# Mutations in an antibody Fv designed against a methyltransferase DNA binding domain protein

The target was a bacterial methylated-DNA-[protein]-cysteine S-methyltransferase DNA binding domain-containing protein.

Target sequence: MNKFTERTIKIILSIPAGKIMTYGQIARLAGNPRAARQVVRILHAISHIHHLPWHRVVNAKGEIAIKDDESRFIQVALLKKEGVEFDGNGRILMEKYLNEPDEIDFREKGS

Starting Fv, with heavy chain (HC) and light chain (LC) each numbered sequentially: VH: QVQLVQSGAEVKKPGASVKVSCKAFGYSLTDYNVHWVRQAPGQGLEWVGWIDFRSGDTNYAQKFQGRVTMTRDTSISTAYMELSRLRSDDTAVYYCARTFFPMNLMVIWGQGTMVTVSS VL: DIQMTQSPSSVSASVGDRVTIACRASESVGQYLNWYQQRPGKAPQLLIYAADLLYSGVPSRFSGSGSGTDFTLTINSLQPEDFATYYCQQSYSLPLTFGGGTKLEIK

All structures and binding effects described here were predicted by computation, and none was measured.

## HC F100V

HC Phe100, in CDR-H3, lay against target Ser71 and was replaced by valine. The mutant ranked about level with the starting sequence, which remained the working design. Valine touched target Glu70, Ser71 and Ile74, suggesting that a small, branched hydrophobic group could stand in for the ring.

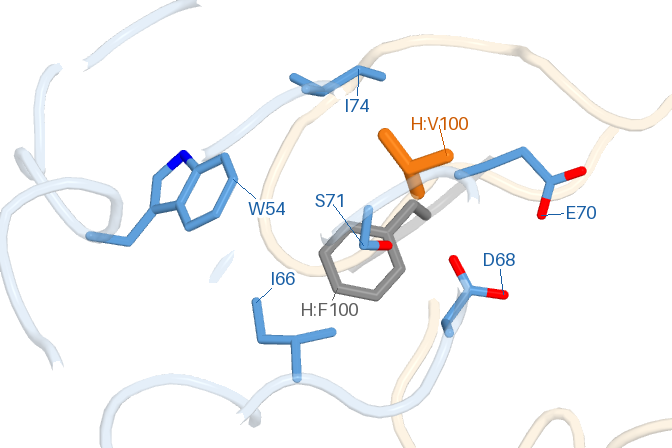
HC F100V, with the old side chain in gray, the new one in orange and target residues, including Glu70, Ser71 and Ile74, in blue. Here and below, any dashes link polar atoms that lie close in one sampled model; the text follows the consensus of the predictions, so the two can differ.

## HC N104D

HC Asn104, a CDR-H3 residue without a persistent target contact, was changed to aspartate. The ranking hardly moved, and asparagine was retained. Aspartate rested against target His48, but neither this contact nor the added charge brought an evident advantage.

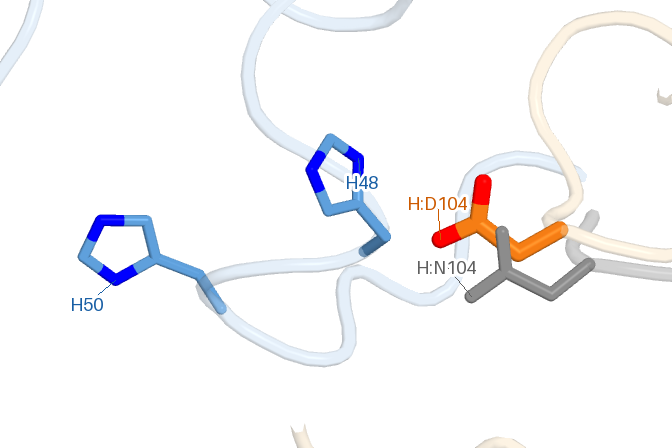
HC N104D beside target His48 and His50.

## HC W50T

In CDR-H2, threonine replaced HC Trp50, which only grazed target His48. This mutant scored on a par with the working design and was not adopted. Threonine made no lasting contact, so the indole's glancing one had probably contributed little.

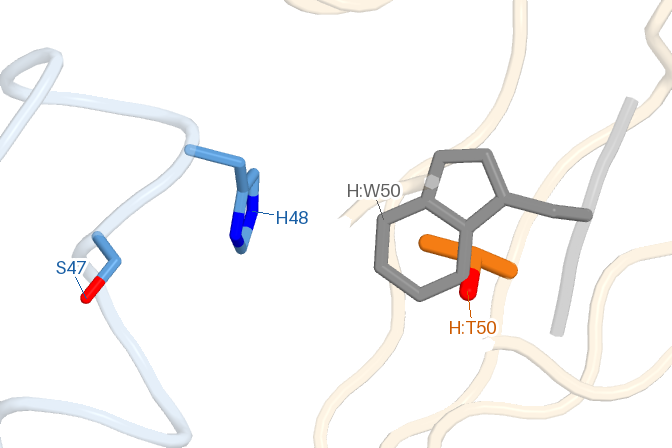
HC W50T with target Ser47 and His48.

## HC F100R

The HC Phe100 ring next to target Ser71 was exchanged for arginine. The mutant scored far below the working design and was discarded. Its complex could not be modelled reliably, leaving the new contacts unknown. A long, charged side chain may have been costly to bury where phenylalanine and valine both fitted.

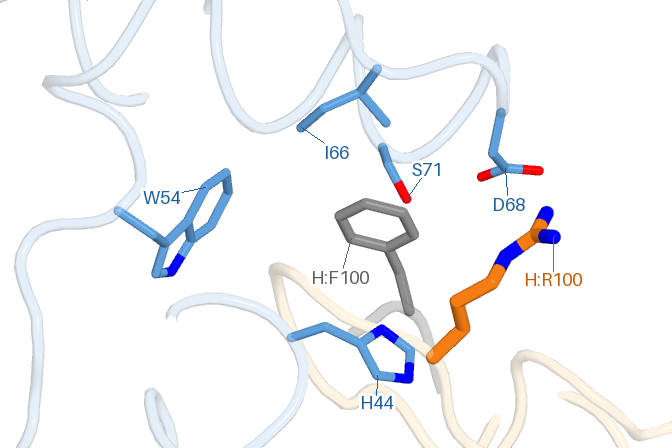
HC F100R with target Trp54, Ile66, Asp68 and Ser71.

## HC F100Q

Glutamine was substituted for HC Phe100, again altering the contact with target Ser71. The result ranked far lower, and phenylalanine stayed. No dependable binding geometry emerged. Because glutamine is neutral, polarity or a long, flexible shape seemed a likelier shared problem than charge alone.

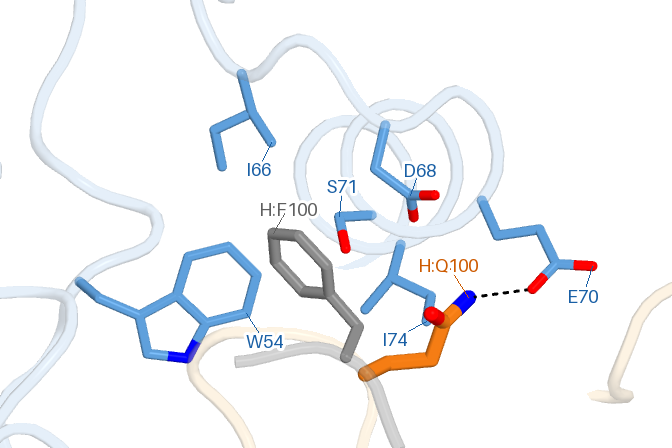
HC F100Q near target Glu70, Ser71 and Ile74.

## HC F100I

Isoleucine took the place of HC Phe100 opposite target Ser71. The mutant ranked alongside the working design, which was kept. Like valine, isoleucine met target Glu70, Ser71 and Ile74. Together, the substitutions suggested that this position needed a nonpolar side chain, whether aromatic or aliphatic.

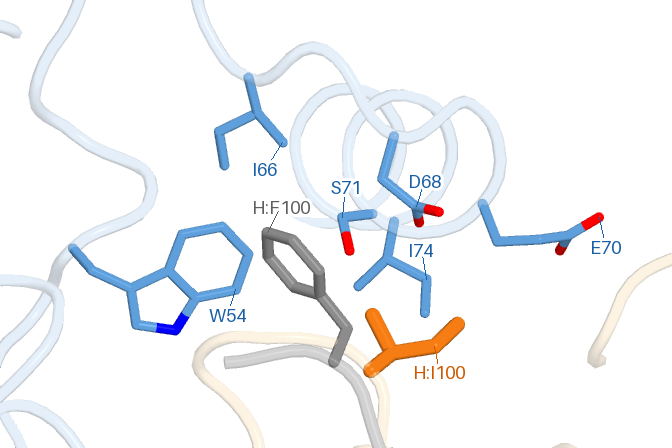
HC F100I near target Glu70, Ser71 and Ile74.

## LC D52I

LC Asp52 in CDR-L2, which formed a salt bridge with Lys81 on a target helix, was mutated to isoleucine. The mutant scored below the working design and was dropped. Isoleucine still touched the lysine but could not pair with its charge, and the hydrogen bond from the LC Ala50 backbone to that lysine also disappeared. These polar losses probably accounted for the decline.

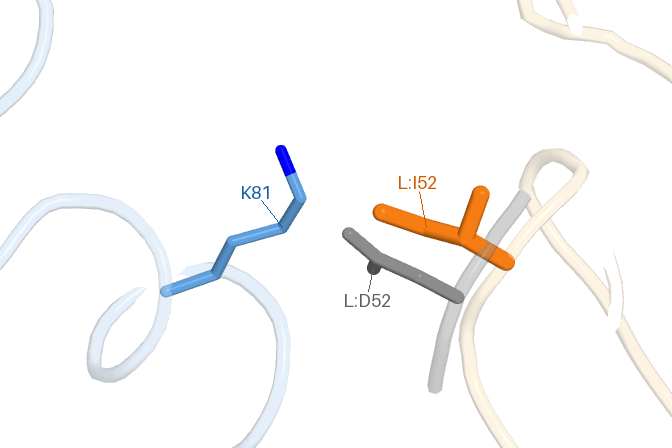
LC D52I with target Lys81.

## LC D52W

Tryptophan was introduced at LC Asp52, the salt bridge partner of target Lys81. This mutant ranked much lower than the working design and was set aside. Its placement on the target was too uncertain to assign contacts, but the bulky ring may have added crowding to the loss of charge pairing.

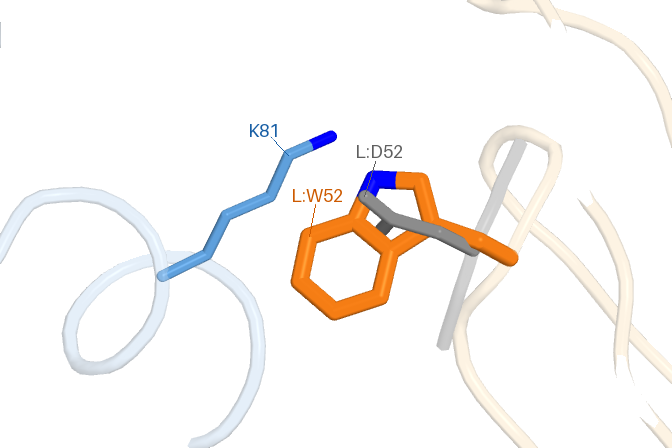
LC D52W with target Lys81.

## LC Q31W

LC Gln31 in CDR-L1, hydrogen-bonded to target Lys81, was changed to tryptophan. The mutant scored about the same as the working design, and glutamine was retained. The indole lay against target His55, Leu78 and Lys81, while target Asp68 lost its packing with HC Tyr32 and its salt bridge with HC Arg98. The added nonpolar contact may have been offset by these losses and by the missing glutamine hydrogen bond.

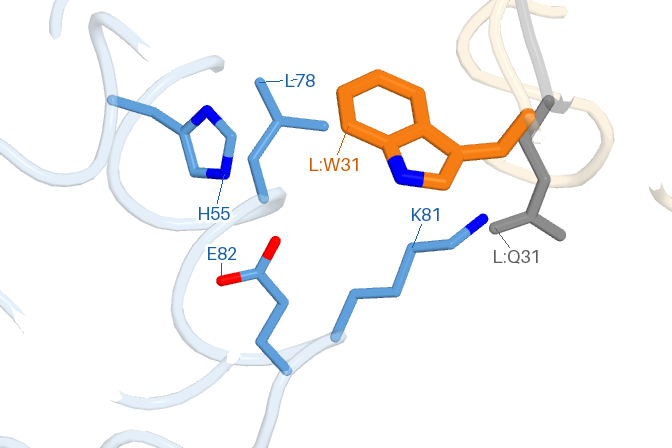
LC Q31W among target His55, Leu78, Lys81 and Glu82.

## HC Y27W

HC Tyr27 of CDR-H1 made only marginal contact with target Asp68 and was enlarged to tryptophan. The ranking was essentially unchanged, so tyrosine stayed. The larger ring found no stable partner on the target, consistent with a peripheral position.

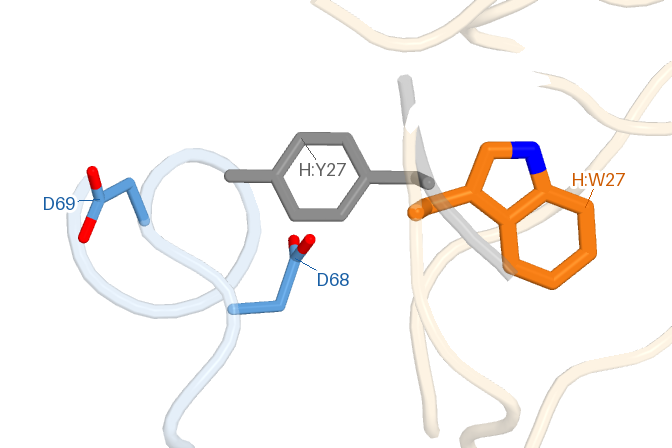
HC Y27W with target Asp68 and Asp69.

## HC P102L

Leucine replaced HC Pro102, a CDR-H3 residue resting on target Trp54. The mutant ranked roughly level with the working design and was not carried forward. Leucine contacted target Leu43 and Trp54, and its backbone hydrogen-bonded to the latter. The contacts did not explain why these additions brought no gain.

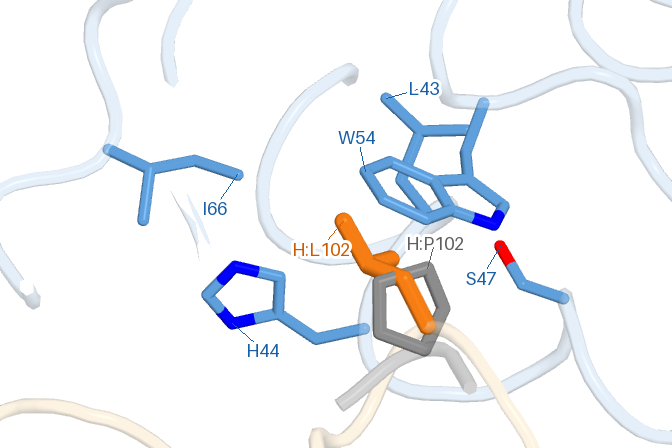
HC P102L near target Leu43, His44 and Trp54.

## HC L105Y

HC Leu105, which brushed target Ile74 from CDR-H3, was mutated to tyrosine. Scoring far below the working design, this mutant was rejected. No trustworthy model of the complex was obtained. Since leucine had made so little target contact, the larger ring may have disturbed the loop or its fit against the LC.

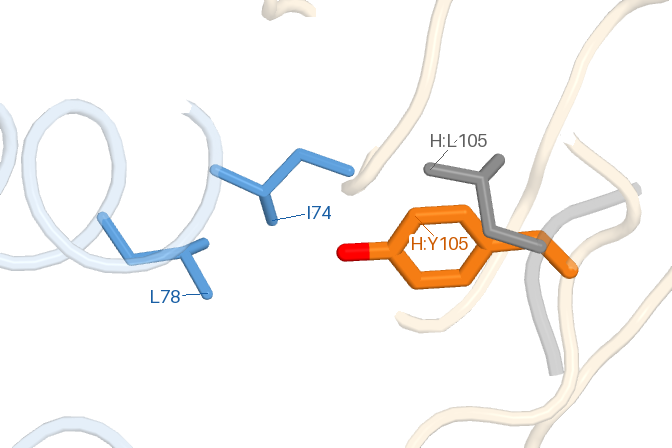
HC L105Y with target Ile74 and Leu78.

## HC F101L

HC Phe101 in CDR-H3 sat against the helical target residues Leu43 and His44 and was changed to leucine. The mutant ranked higher and became the working design. Leucine kept only the His44 contact, while HC Asp31 and HC Phe100 now also reached that histidine. The smaller side chain probably let its neighbors settle closer to the helix.

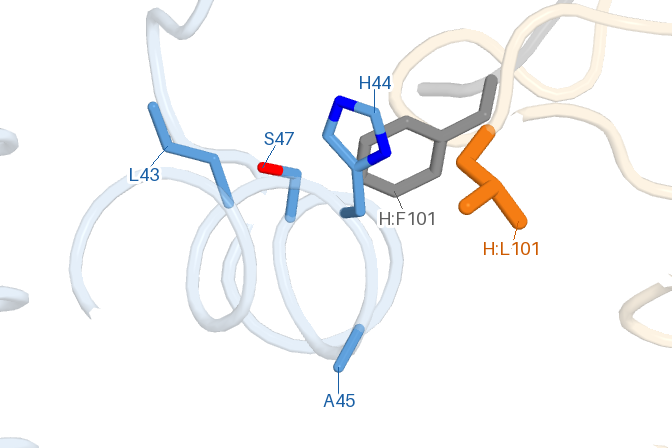
HC F101L beside target Leu43, His44, Ala45 and Ser47.

## HC N33Y

With HC F101L in place, tyrosine replaced HC Asn33, a CDR-H1 residue lacking a consistent target contact. This mutant scored above the working design and succeeded it. Tyrosine lay against target His44 and hydrogen-bonded to its backbone, while HC Asp31 lost its packing there. The longer side chain apparently spanned a gap that asparagine could not, offering both a ring and a hydroxyl group.

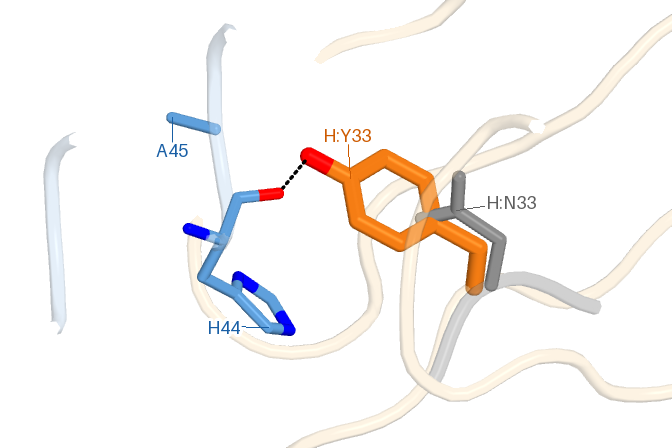
HC N33Y beside target His44 and Ala45.

## HC Y32F/F100V/P102F

Three mutations were made together in the working design carrying HC N33Y/F101L. There, HC Tyr32 of CDR-H1 touched and hydrogen-bonded to target Asp68, and HC Pro102 now lay against target His48. HC Phe100 contacted target His44, Ile66, Asp68 and Ser71, with a hydrogen bond from its backbone to His44. The mutant ranked far higher, and all three mutations were kept.

HC Phe32 stayed against target Asp68 without the hydrogen bond, and HC Val100 met target Glu70, Ser71 and Ile74. HC Phe102 nestled against target Leu43, His44 and Trp54, while its backbone hydrogen-bonded to target Ser47 and to the backbone of target His48. Elsewhere, HC Tyr33 gained a hydrogen bond to target His48, HC Asp52 reached target His44, and HC Leu101 reached target Ile66.

Replacing proline with phenylalanine plausibly covered a hydrophobic patch while freeing a backbone amide. However, HC P102L had also freed that amide without benefit, and HC F100V alone had been neutral, both in the starting background. The gain could therefore be assigned only to the combination.

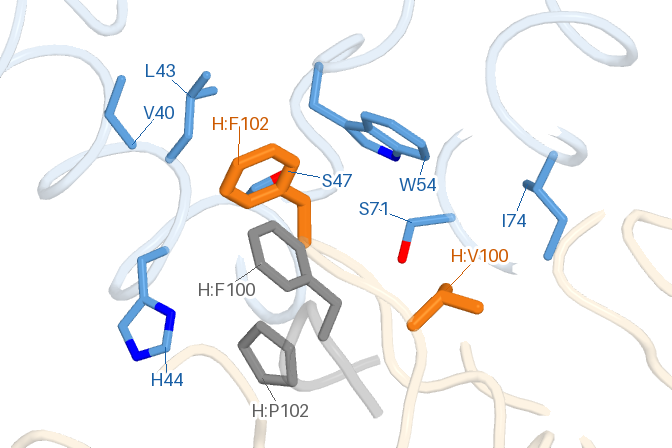
HC F100V/P102F, with the previous binder superposed on the new pose, among target Leu43, His44, Ser47, Trp54, Ser71 and Ile74.

## Final design

The best design carried HC Y32F/N33Y/F100V/F101L/P102F and an unchanged LC. It ranked far higher than the starting Fv, and its interface was predicted with confidence.

Final sequence: VH: QVQLVQSGAEVKKPGASVKVSCKAFGYSLTDFYVHWVRQAPGQGLEWVGWIDFRSGDTNYAQKFQGRVTMTRDTSISTAYMELSRLRSDDTAVYYCARTVLFMNLMVIWGQGTMVTVSS VL: DIQMTQSPSSVSASVGDRVTIACRASESVGQYLNWYQQRPGKAPQLLIYAADLLYSGVPSRFSGSGSGTDFTLTINSLQPEDFATYYCQQSYSLPLTFGGGTKLEIK

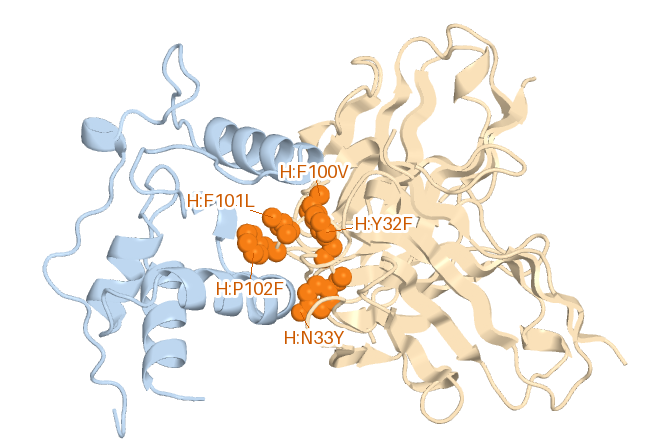
The whole final complex, with the target in pale blue, the binder in pale orange and side chains differing from the start as orange spheres.

## What the predictions favored

The predictions favored a nonpolar CDR-H3 at the heart of the interface. Valine, isoleucine or phenylalanine suited HC position 100 beside target Ser71, and leucine was preferred to phenylalanine at HC position 101. In the best combination, HC Phe102 covered target Leu43, His44 and Trp54, with HC Met103 also against Trp54. Tyrosine at HC position 33 supplied both ring contact and hydrogen bonding at target His44 and His48.

Complementary charges flanked this core. HC Arg98 paired with target Asp68 and Glu70, while LC Asp52 paired with target Lys81, supported by hydrogen bonds from LC Gln31 and the LC Ala50 backbone. LC Tyr49 and LC Leu53, neither of which was varied, covered target Ile74, Ala77 and Leu78 between them.

Extra contacts alone did not ensure a higher rank, and the changes at peripheral HC positions 27 and 50 made little difference. The predictions argued against polar or charged side chains at HC position 100, tyrosine at HC position 105, and hydrophobic replacements for LC Asp52.